# Mutating a nanobody against a Thermotogae DUF503 protein

The surface covered by this nanobody (VHH) consists of several β-strands and an adjoining loop of a DUF503 domain-containing protein from Thermotogae. The structures and binding effects described here come from computation and have not been tested experimentally.

Target sequence: MRFGRLTITAKLHMISSLKMKRSLLKHVLSRLRKDYNISIIESGLHDSKDWTELTVSIVALASGQIDSIFESIERDVSTINGLEVVSGEKETW

Starting nanobody: QVQLVESGGGLVQAGGSLRLSCAASGSIDNIAIMGWYRQAPGKERELVAAILLRGRSTYYADSVKGRFTISRDNAKNTVYLQMNSLKPEDTAVYYCAALLRGSSDDYWGQGTQVTVSS

Folding the sequences together gives this model.
């Protein structure tokens, strides 16, 4: 049994208000929760119109499963209009 | 709270270089991102470069890629912006900013003028 944490830091483009940011993130988080068996929140930078920090946690039988899921999540986030992934930090234990 | 002190601005001819410094002090443990913004007269403030303090990933605006380099000295809690091959279009007030992971407010320096003459 292994645990994983992925922290994504992303630059937001064309976000002019926190209301707009909240709407985008609601869609992103809802989609990721639907597509993956994960827990995910915005974990920091809540009041920034330029940035967001998202943190994912997961449990799996093996670290290879965690690695594969995190790679898929990073790819999915990278395809979202208005969102540019700058960092994806991973930890497993 | 965080205090930010910028230095290194000035007047330079096109093609020249400047190095900006931003020293952070105070309650700095929760800083997630430090970066440089600039604002030219009549324009909106724009992000120029940023460094993530965990993992040290960097971000650059397209207009400065290959010319500007952001770096960090952990021992001095200081972030630098090396600006090479300066153009008149780089003329602006440059602001250092610190974004805290759990705070509702960003912290800003008072700004330093960079003027690039042709």
């Amino acid at each position: 049994m292994r645990f994983g944490r992925l922290t994504i830091t992303a630059k937001l483009h064309m976000i002019s208000s926190l209301k707009m940011k909240r709407s985008l993130l609601k869609h992103v988080l809802s989609r990721l929760r639907k597509d993956y068996n994960i827990s995910i929140i915005e974990s920091g930078l809540h009041d920034s119109k330029d940035w967001t920090e998202l943190t994912v946690s997961i449990v799996a039988l093996a670290s290879g499963q965690i690695d594969s899921i995190f790679e898929s999540i990073e790819r999915d986030v990278s395809t979202i209009n208005g969102l540019e992934v700058v960092s994806g930090e991973k930890e497993t234990w | 709270q965080v205090q930010l002190v910028e230095s290194g601005g000035g007047l330079v001819q096109a093609g020249g270089s400047l190095r900006l410094s931003c020293a952070a002090s105070g309650s700095i443990d929760n800083i997630a991102i430090m970066g440089w913004y600039r604002q030219a007269p009549g324009k909106e403030r724009e992000l120029v470069a940023a460094i993530l303090l965990r993992g040290r990933s960097t971000y650059y605006a397209d207009s400065v890629k290959g010319r500007f380099t952001i770096s960090r000295d952990n021992a001095k809690n200081t972030v630098y912006l090396q600006m090479n091959s300066l153009k008149p279009e780089d003329t602006a007030v440059y602001y250092c900013a610190a974004l805290l992971r759990g705070s509702s407010d960003d912290y800003w320096g008072q700004g330093t003028q960079v003027t690039v003459s042709s």

Numbering is sequential along each chain and follows no antibody scheme. In the starting model, binder Ile33, Leu47, Ala50, Leu52, Tyr59 and Leu99 surround target Trp51. CDR2 reaches target Val86 and Glu89, while CDR3 meets target Leu45, Asp47 and Glu53.

All mutations are in the binder. Each variant is built from and compared with the current lead, the best design up to that point.

## 1. Gly102Glu

Gly102Glu, when placed in CDR3 of the starting design, favorably shifts predicted binding. Neither glycine nor glutamate makes a steady contact with the target, so the contacts do not explain the gain. The variant becomes the current lead.

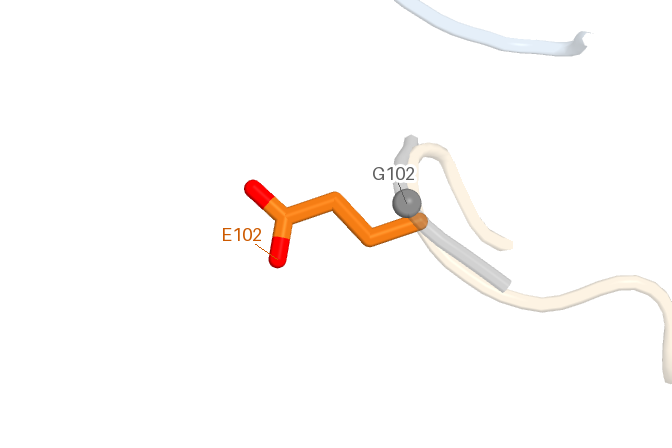
Gly102Glu, with the old side chain gray and the new one orange; target residues, blue in close-ups, are too distant to appear here. Throughout, dashed lines are the polar contacts of just the one model drawn; some don't hold up in repeat predictions, and the text doesn't count them.

## 2. Ile33Phe, Leu52Tyr and Ser104Arg

Applied to this binder, Ile33Phe, Leu52Tyr and Ser104Arg are predicted to be highly detrimental. In the lead, Ile33 (CDR1) rests on target Trp51, Leu52 (CDR2) on target Thr9, Trp51 and Val86, and Ser104 (CDR3) on target Asp47. The variant cannot be placed reliably on the target. Two new rings may crowd the tryptophan, though no mutation is isolated. The set is dropped.

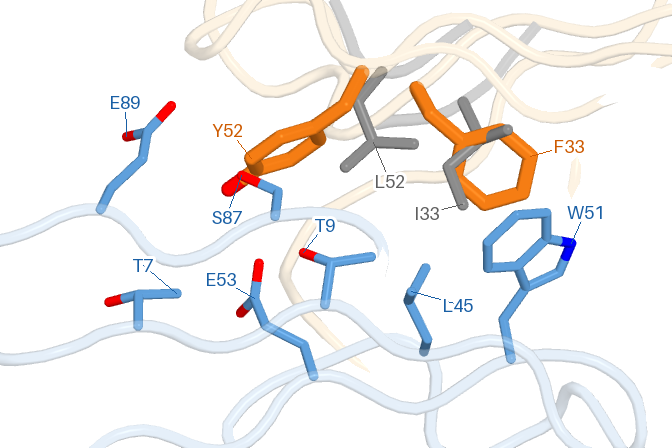
Leu52Tyr and Ile33Phe, with target residues including Thr9, Leu45 and Trp51.

## 3. Leu52Trp

The modeled interaction of the Leu52Trp variant loses much of the current lead's strength. Leucine's packing against target Thr9, Trp51 and Val86 gives way to an uncertain binding arrangement. This mutation stands alone, suggesting that the space is too small for an indole, and perhaps for the earlier tyrosine too. Leu52 stays.

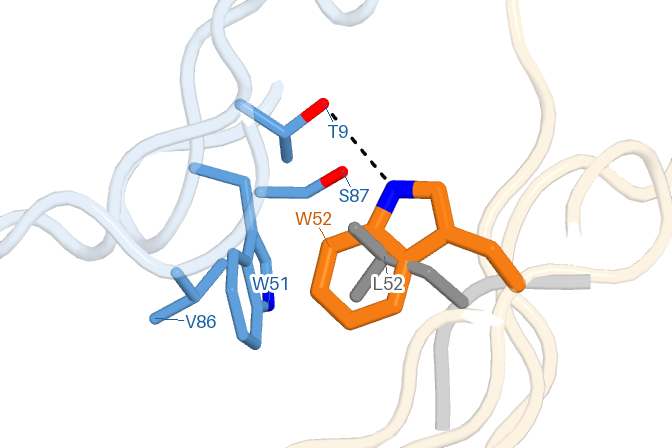
Leu52Trp beside target Thr9, Trp51, Val86 and Ser87.

## 4. Ala50Gln, Tyr59Trp and Leu100Phe

With Ala50Gln, Tyr59Trp and Leu100Phe, the predicted grip on the target is far looser than before. In the lead's CDR2, Ala50 sits against target Trp51 and Tyr59 spans target Lys11, His13, Trp51, Glu84 and Val86. Leu100 in CDR3 only grazes target Leu45. All three replacements are larger and no dependable complex emerges, so crowding is plausible. None is kept.

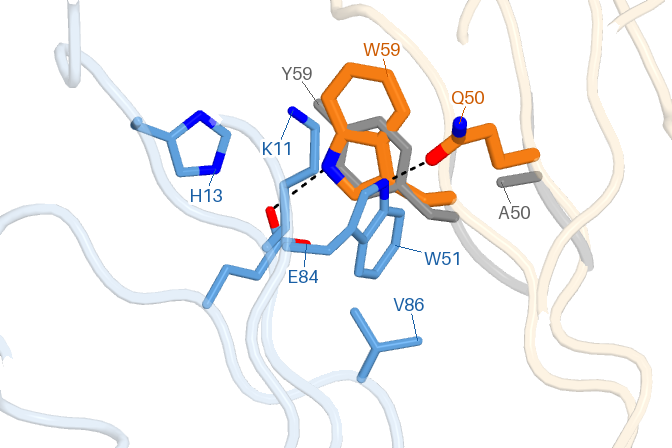
Tyr59Trp and Ala50Gln with target Lys11, His13, Trp51, Glu84 and Val86.

## 5. Leu99Gly

Leu99Gly, when placed in the current lead, shifts computed binding sharply for the worse. Leu99 in CDR3 leans on target Trp51, whereas the glycine variant has no well-defined position on the target. Removing the whole side chain probably leaves a gap and makes the loop floppier. The mutation is discarded.

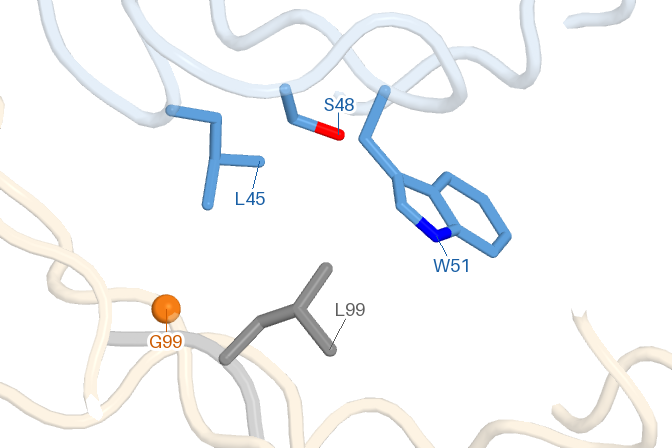
Leu99Gly near target Leu45, Ser48 and Trp51.

## 6. Ile33Tyr and Ser104Gly

Applied together, Ile33Tyr and Ser104Gly are predicted to be very detrimental to binding. Tyr33 still packs on target Trp51 and adds a hydrogen bond to it, while Gly104 gives up serine's packing on target Asp47. Binder Glu102 gains a backbone hydrogen bond to target His46, but binder Asp105 approaches the like-charged Asp47.

Binder Ser57, Tyr59 and Leu99 also lose contacts with target Val86, His13 and Trp51, respectively. The bulky ring may be displacing the binder, at a cost that new hydrogen bonds do not repay. The lead is unchanged.

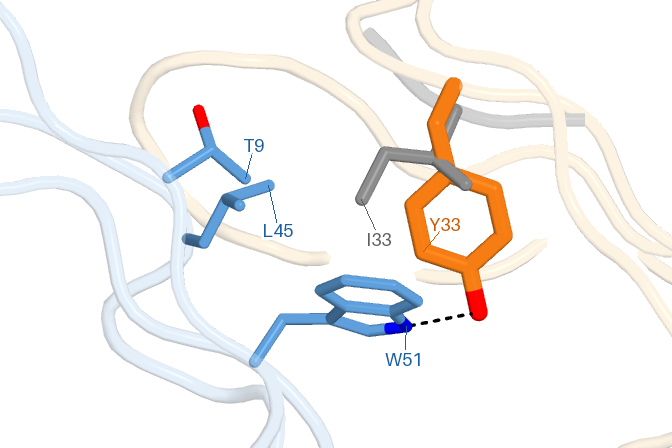
Ile33Tyr beside target Thr9, Leu45 and Trp51.

## 7. Arg54Gln, Thr58Leu and Arg101Ser

The Arg54Gln, Thr58Leu and Arg101Ser variant loses considerable predicted strength against the current lead. CDR2 positions 54 and 58 only brush target Glu89 and Val86, before and after. In CDR3, Ser101 lacks arginine's salt bridge to target Glu53 and its backbone hydrogen bond to target Leu45. Binder Ser57 and Tyr59 again lose their contacts with the target's Val86 backbone and His13. Any of these losses could contribute, and the set is dropped.

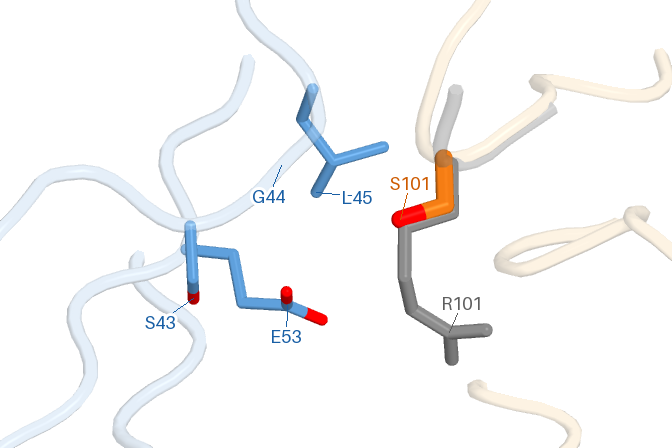
Arg101Ser with target Ser43, Gly44, Leu45 and Glu53.

## 8. Tyr59Asn

The Tyr59Asn variant's modeled grip is looser than before. Asparagine still touches target Trp51 and Val86 and hydrogen-bonds to target Glu84, but it no longer reaches target Lys11 or His13. The ring's broad coverage appears to be worth more than the new polar contact. Tyr59 stays.

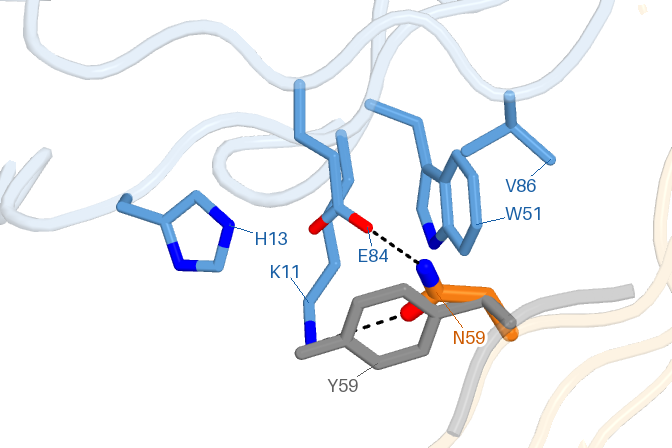
Tyr59Asn among target Lys11, His13, Trp51, Glu84 and Val86.

## 9. Asn30Gly, Ala32Lys and Leu52Val

Asn30Gly, Ala32Lys and Leu52Val, when placed in the current lead, favorably shift predicted binding. Position 30 in CDR1 has no lasting target contact either way. Where Ala32 only skimmed target Leu45, lysine lies along it, hydrogen-bonds to target Thr9 and forms a salt bridge with target Glu53. The smaller Val52 keeps Thr9 but lets go of target Trp51 and Val86.

A long, positive side chain suits this acidic spot and is the likeliest source of the gain, although it is not tested alone. All three mutations are carried forward.

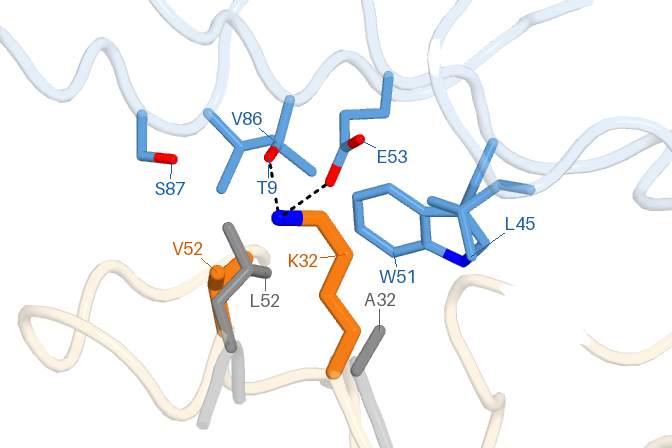
Leu52Val and Ala32Lys, with target residues including Thr9, Leu45, Trp51 and Glu53.

## 10. Ile33Ala, Val52Pro and Ser57Ala

Applied to this binder, Ile33Ala, Val52Pro and Ser57Ala are predicted to be severely detrimental. In the lead, Ile33 touches target Trp51, Val52 touches target Thr9, and Ser57 hydrogen-bonds to the backbone of target Val86. The variant yields no trustworthy complex. Ala33 may leave the tryptophan poorly covered, and proline may distort CDR2. None is retained.

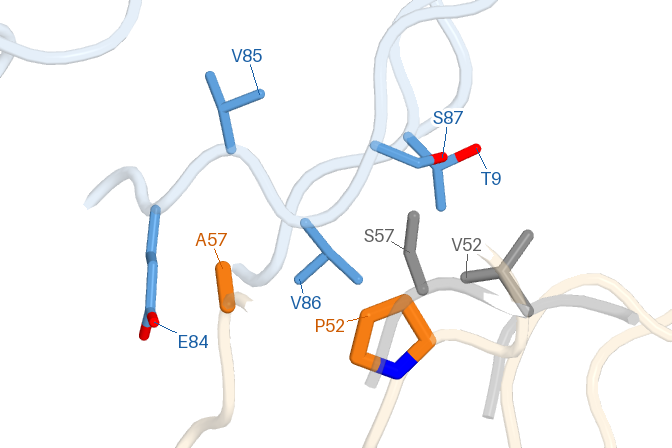
Val52Pro and Ser57Ala, with target residues including Thr9, Val86 and Ser87.

## 11. Gly55Ser and Ser57Gly

The modeled interaction of the Gly55Ser and Ser57Gly variant gains strength over the current lead. Gly55 hardly met target Glu89, whereas serine packs against it and hydrogen-bonds to target Ser87. Gly57 surrenders its hydrogen bond and most of its packing around target Val86, and binder Tyr59 also leaves Val86. CDR2 seems to profit from moving its polar anchor along the strand. This variant takes the lead.

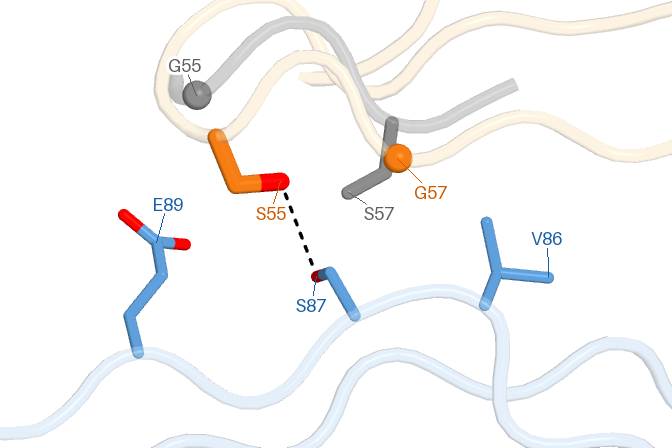
Ser57Gly and Gly55Ser beside target Val86, Ser87 and Glu89.

## 12. Asp29Ser, Gly57Ala and Ser104Gly

With Asp29Ser, Gly57Ala and Ser104Gly, the predicted grip is about as tight as before. Position 29 in CDR1 remains without steady contact. Ala57 packs on target Val86 and Ser87, and binder Tyr59 returns to Val86. Gly104 releases target Asp47, while binder Glu102 gains backbone hydrogen bonds to target Leu45 and His46 and binder Arg101 loses a hydrogen bond to target Ser43. These changes may offset one another, and the lead stands.

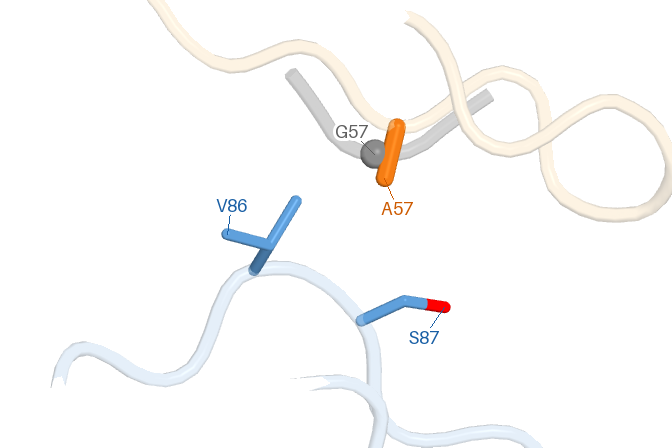
Gly57Ala next to target Val86 and Ser87.

## 13. Arg54Ser, Ser55Phe and Gly57Asn

Arg54Ser, Ser55Phe and Gly57Asn, when placed in the current lead, shift computed binding strongly for the worse. Arg54, which by now forms a salt bridge with target Glu89, becomes a serine that scarcely reaches it. Phe55 packs on Glu89 but cannot supply the hydrogen bond to target Ser87. Asn57 adds packing and a hydrogen bond to the backbone of target Val86. A large nonpolar ring may suit this polar patch poorly, but the cause is not isolated. The set is dropped.

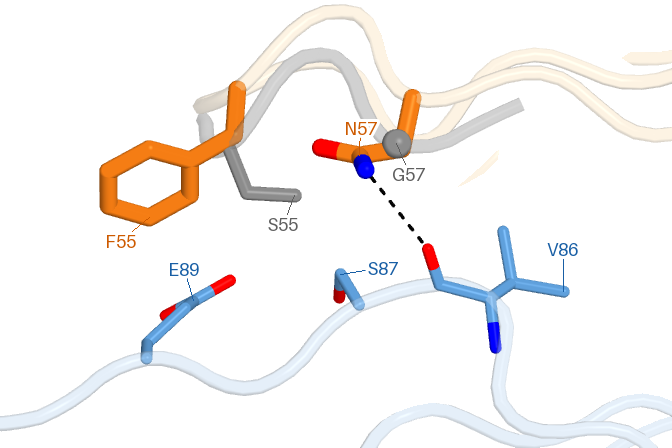
Gly57Asn and Ser55Phe with target Val86, Ser87 and Glu89.

## 14. Gly57Ala, Ser103Thr and Ser104Gly

Applied together, Gly57Ala, Ser103Thr and Ser104Gly are predicted to be roughly neutral for binding. Ala57 and binder Tyr59 again settle on target Val86, and Gly104 releases target Asp47. Position 103, previously without steady contact, pairs its backbone with target His46 and Asp47, as binder Glu102 does with target Leu45 and His46. The contacts do not explain why these additions bring no gain. The lead is unchanged.

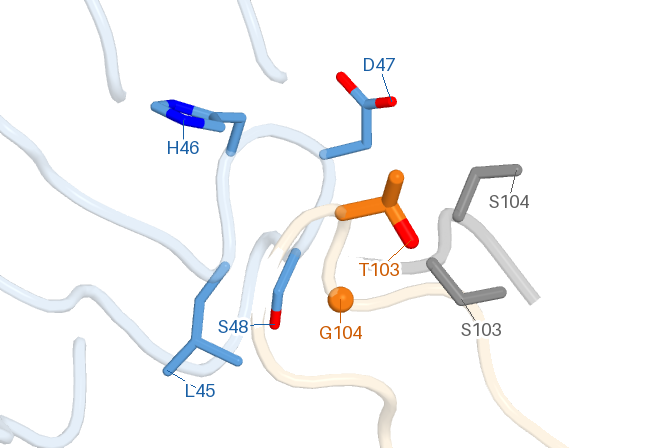
Ser103Thr and Ser104Gly along target Leu45, His46, Asp47 and Ser48.

## 15. Gly57Leu and Leu99Phe

The Gly57Leu and Leu99Phe variant's modeled interaction is far weaker than the current lead's. Leu57 packs on target Val86 and Ser87, which glycine only grazed, and Phe99 contacts target Trp51 as leucine did. No lost contact accounts for the result, though either larger side chain could strain the fit. Neither is kept.

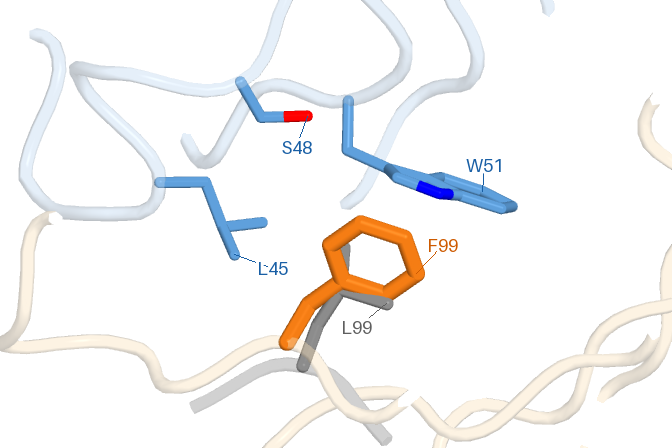
Leu99Phe near target Leu45, Ser48 and Trp51.

## 16. Arg54Ser, Leu99Val and Ser104Gly

With Arg54Ser, Leu99Val and Ser104Gly, the predicted grip is tighter than before. Ser54 replaces the salt bridge to target Glu89 with a hydrogen bond. Val99 touches target Trp51 only lightly, and Gly104 releases target Asp47. Binder Glu102 gains backbone hydrogen bonds to target Leu45 and His46, and binder Ser103 to His46.

Valine may leave CDR3 room to settle while giving support that glycine could not. Arg54Ser and Ser104Gly have both appeared in variants that did not improve, so the credit goes to the combination, which becomes the current lead.

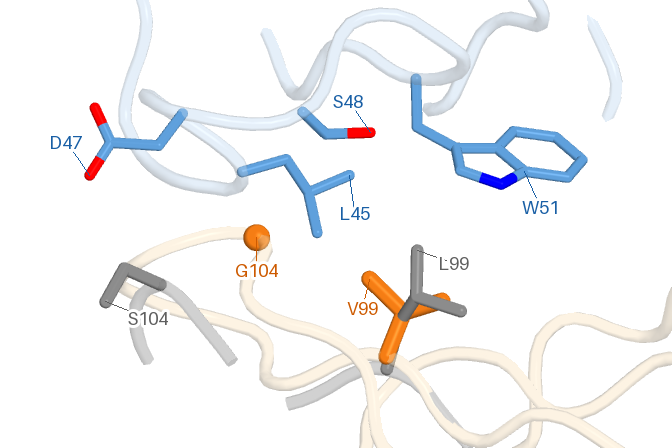
Leu99Val and Ser104Gly with target Leu45, Asp47, Ser48 and Trp51.

## 17. Gly57Ala and Arg101Ala

Gly57Ala and Arg101Ala, when placed in the current lead, leave predicted binding about where it was. Ala101 loses the salt bridge to target Glu53 but keeps the backbone hydrogen bond to target Leu45. Ala57 packs on target Val86 and Ser87, while binder Tyr59 gains Val86 and binder Val52 gains Ser87.

The new packing may compensate, or binder Lys32 may suffice for Glu53. Since the Arg101Ser variant also lost the backbone bond, that bond may matter more than arginine's charge. The lead stands.

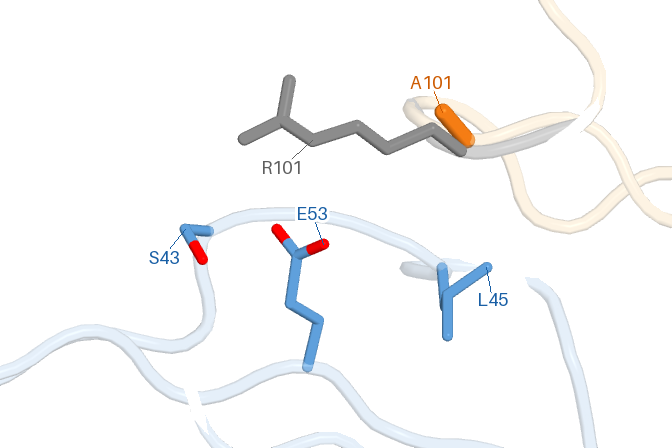
Arg101Ala beside target Ser43, Leu45 and Glu53.

## The best design and what the target favors

Variant 16 is the best overall, with a confidently modeled interface and predicted binding far better than at the start. It carries Asn30Gly, Ala32Lys, Leu52Val, Arg54Ser, Gly55Ser, Ser57Gly, Leu99Val, Gly102Glu and Ser104Gly.

Final nanobody: QVQLVESGGGLVQAGGSLRLSCAASGSIDGIKIMGWYRQAPGKERELVAAIVLSSRGTYYADSVKGRFTISRDNAKNTVYLQMNSLKPEDTAVYYCAAVLRESGDDYWGQGTQVTVSS

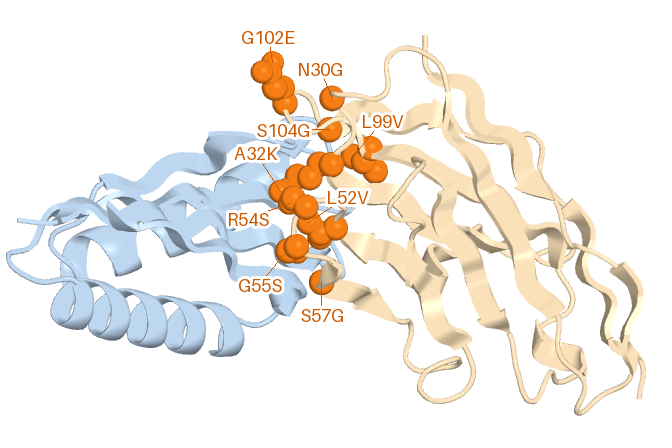
The final complex, with the target pale blue, the binder pale orange and side chains that differ from the start as orange spheres.

The predictions favor a snug cradle for target Trp51, made of binder Ile33, Leu47, Ala50 and Tyr59, with that tyrosine also reaching target Lys11, His13 and Glu84. Binder positions 52 and 99 suit valine or leucine.

Around this core, the models favor polar partners: binder Lys32 for target Thr9 and Glu53, serines at 54 and 55 for target Glu89 and Ser87, and framework Tyr37, never varied, for target Asp50. The backbone of binder residues 101 to 103 pairs with target Leu45 to Asp47. Binder positions 57 and 104 tolerate glycine or another very small residue.

The predictions argue most clearly against tryptophan at binder position 52, glycine at 99 and asparagine at 59. Combined mutations also caution against new aromatic rings at 33, 55 or 99, proline at 52, and extra bulk at 50 or 57.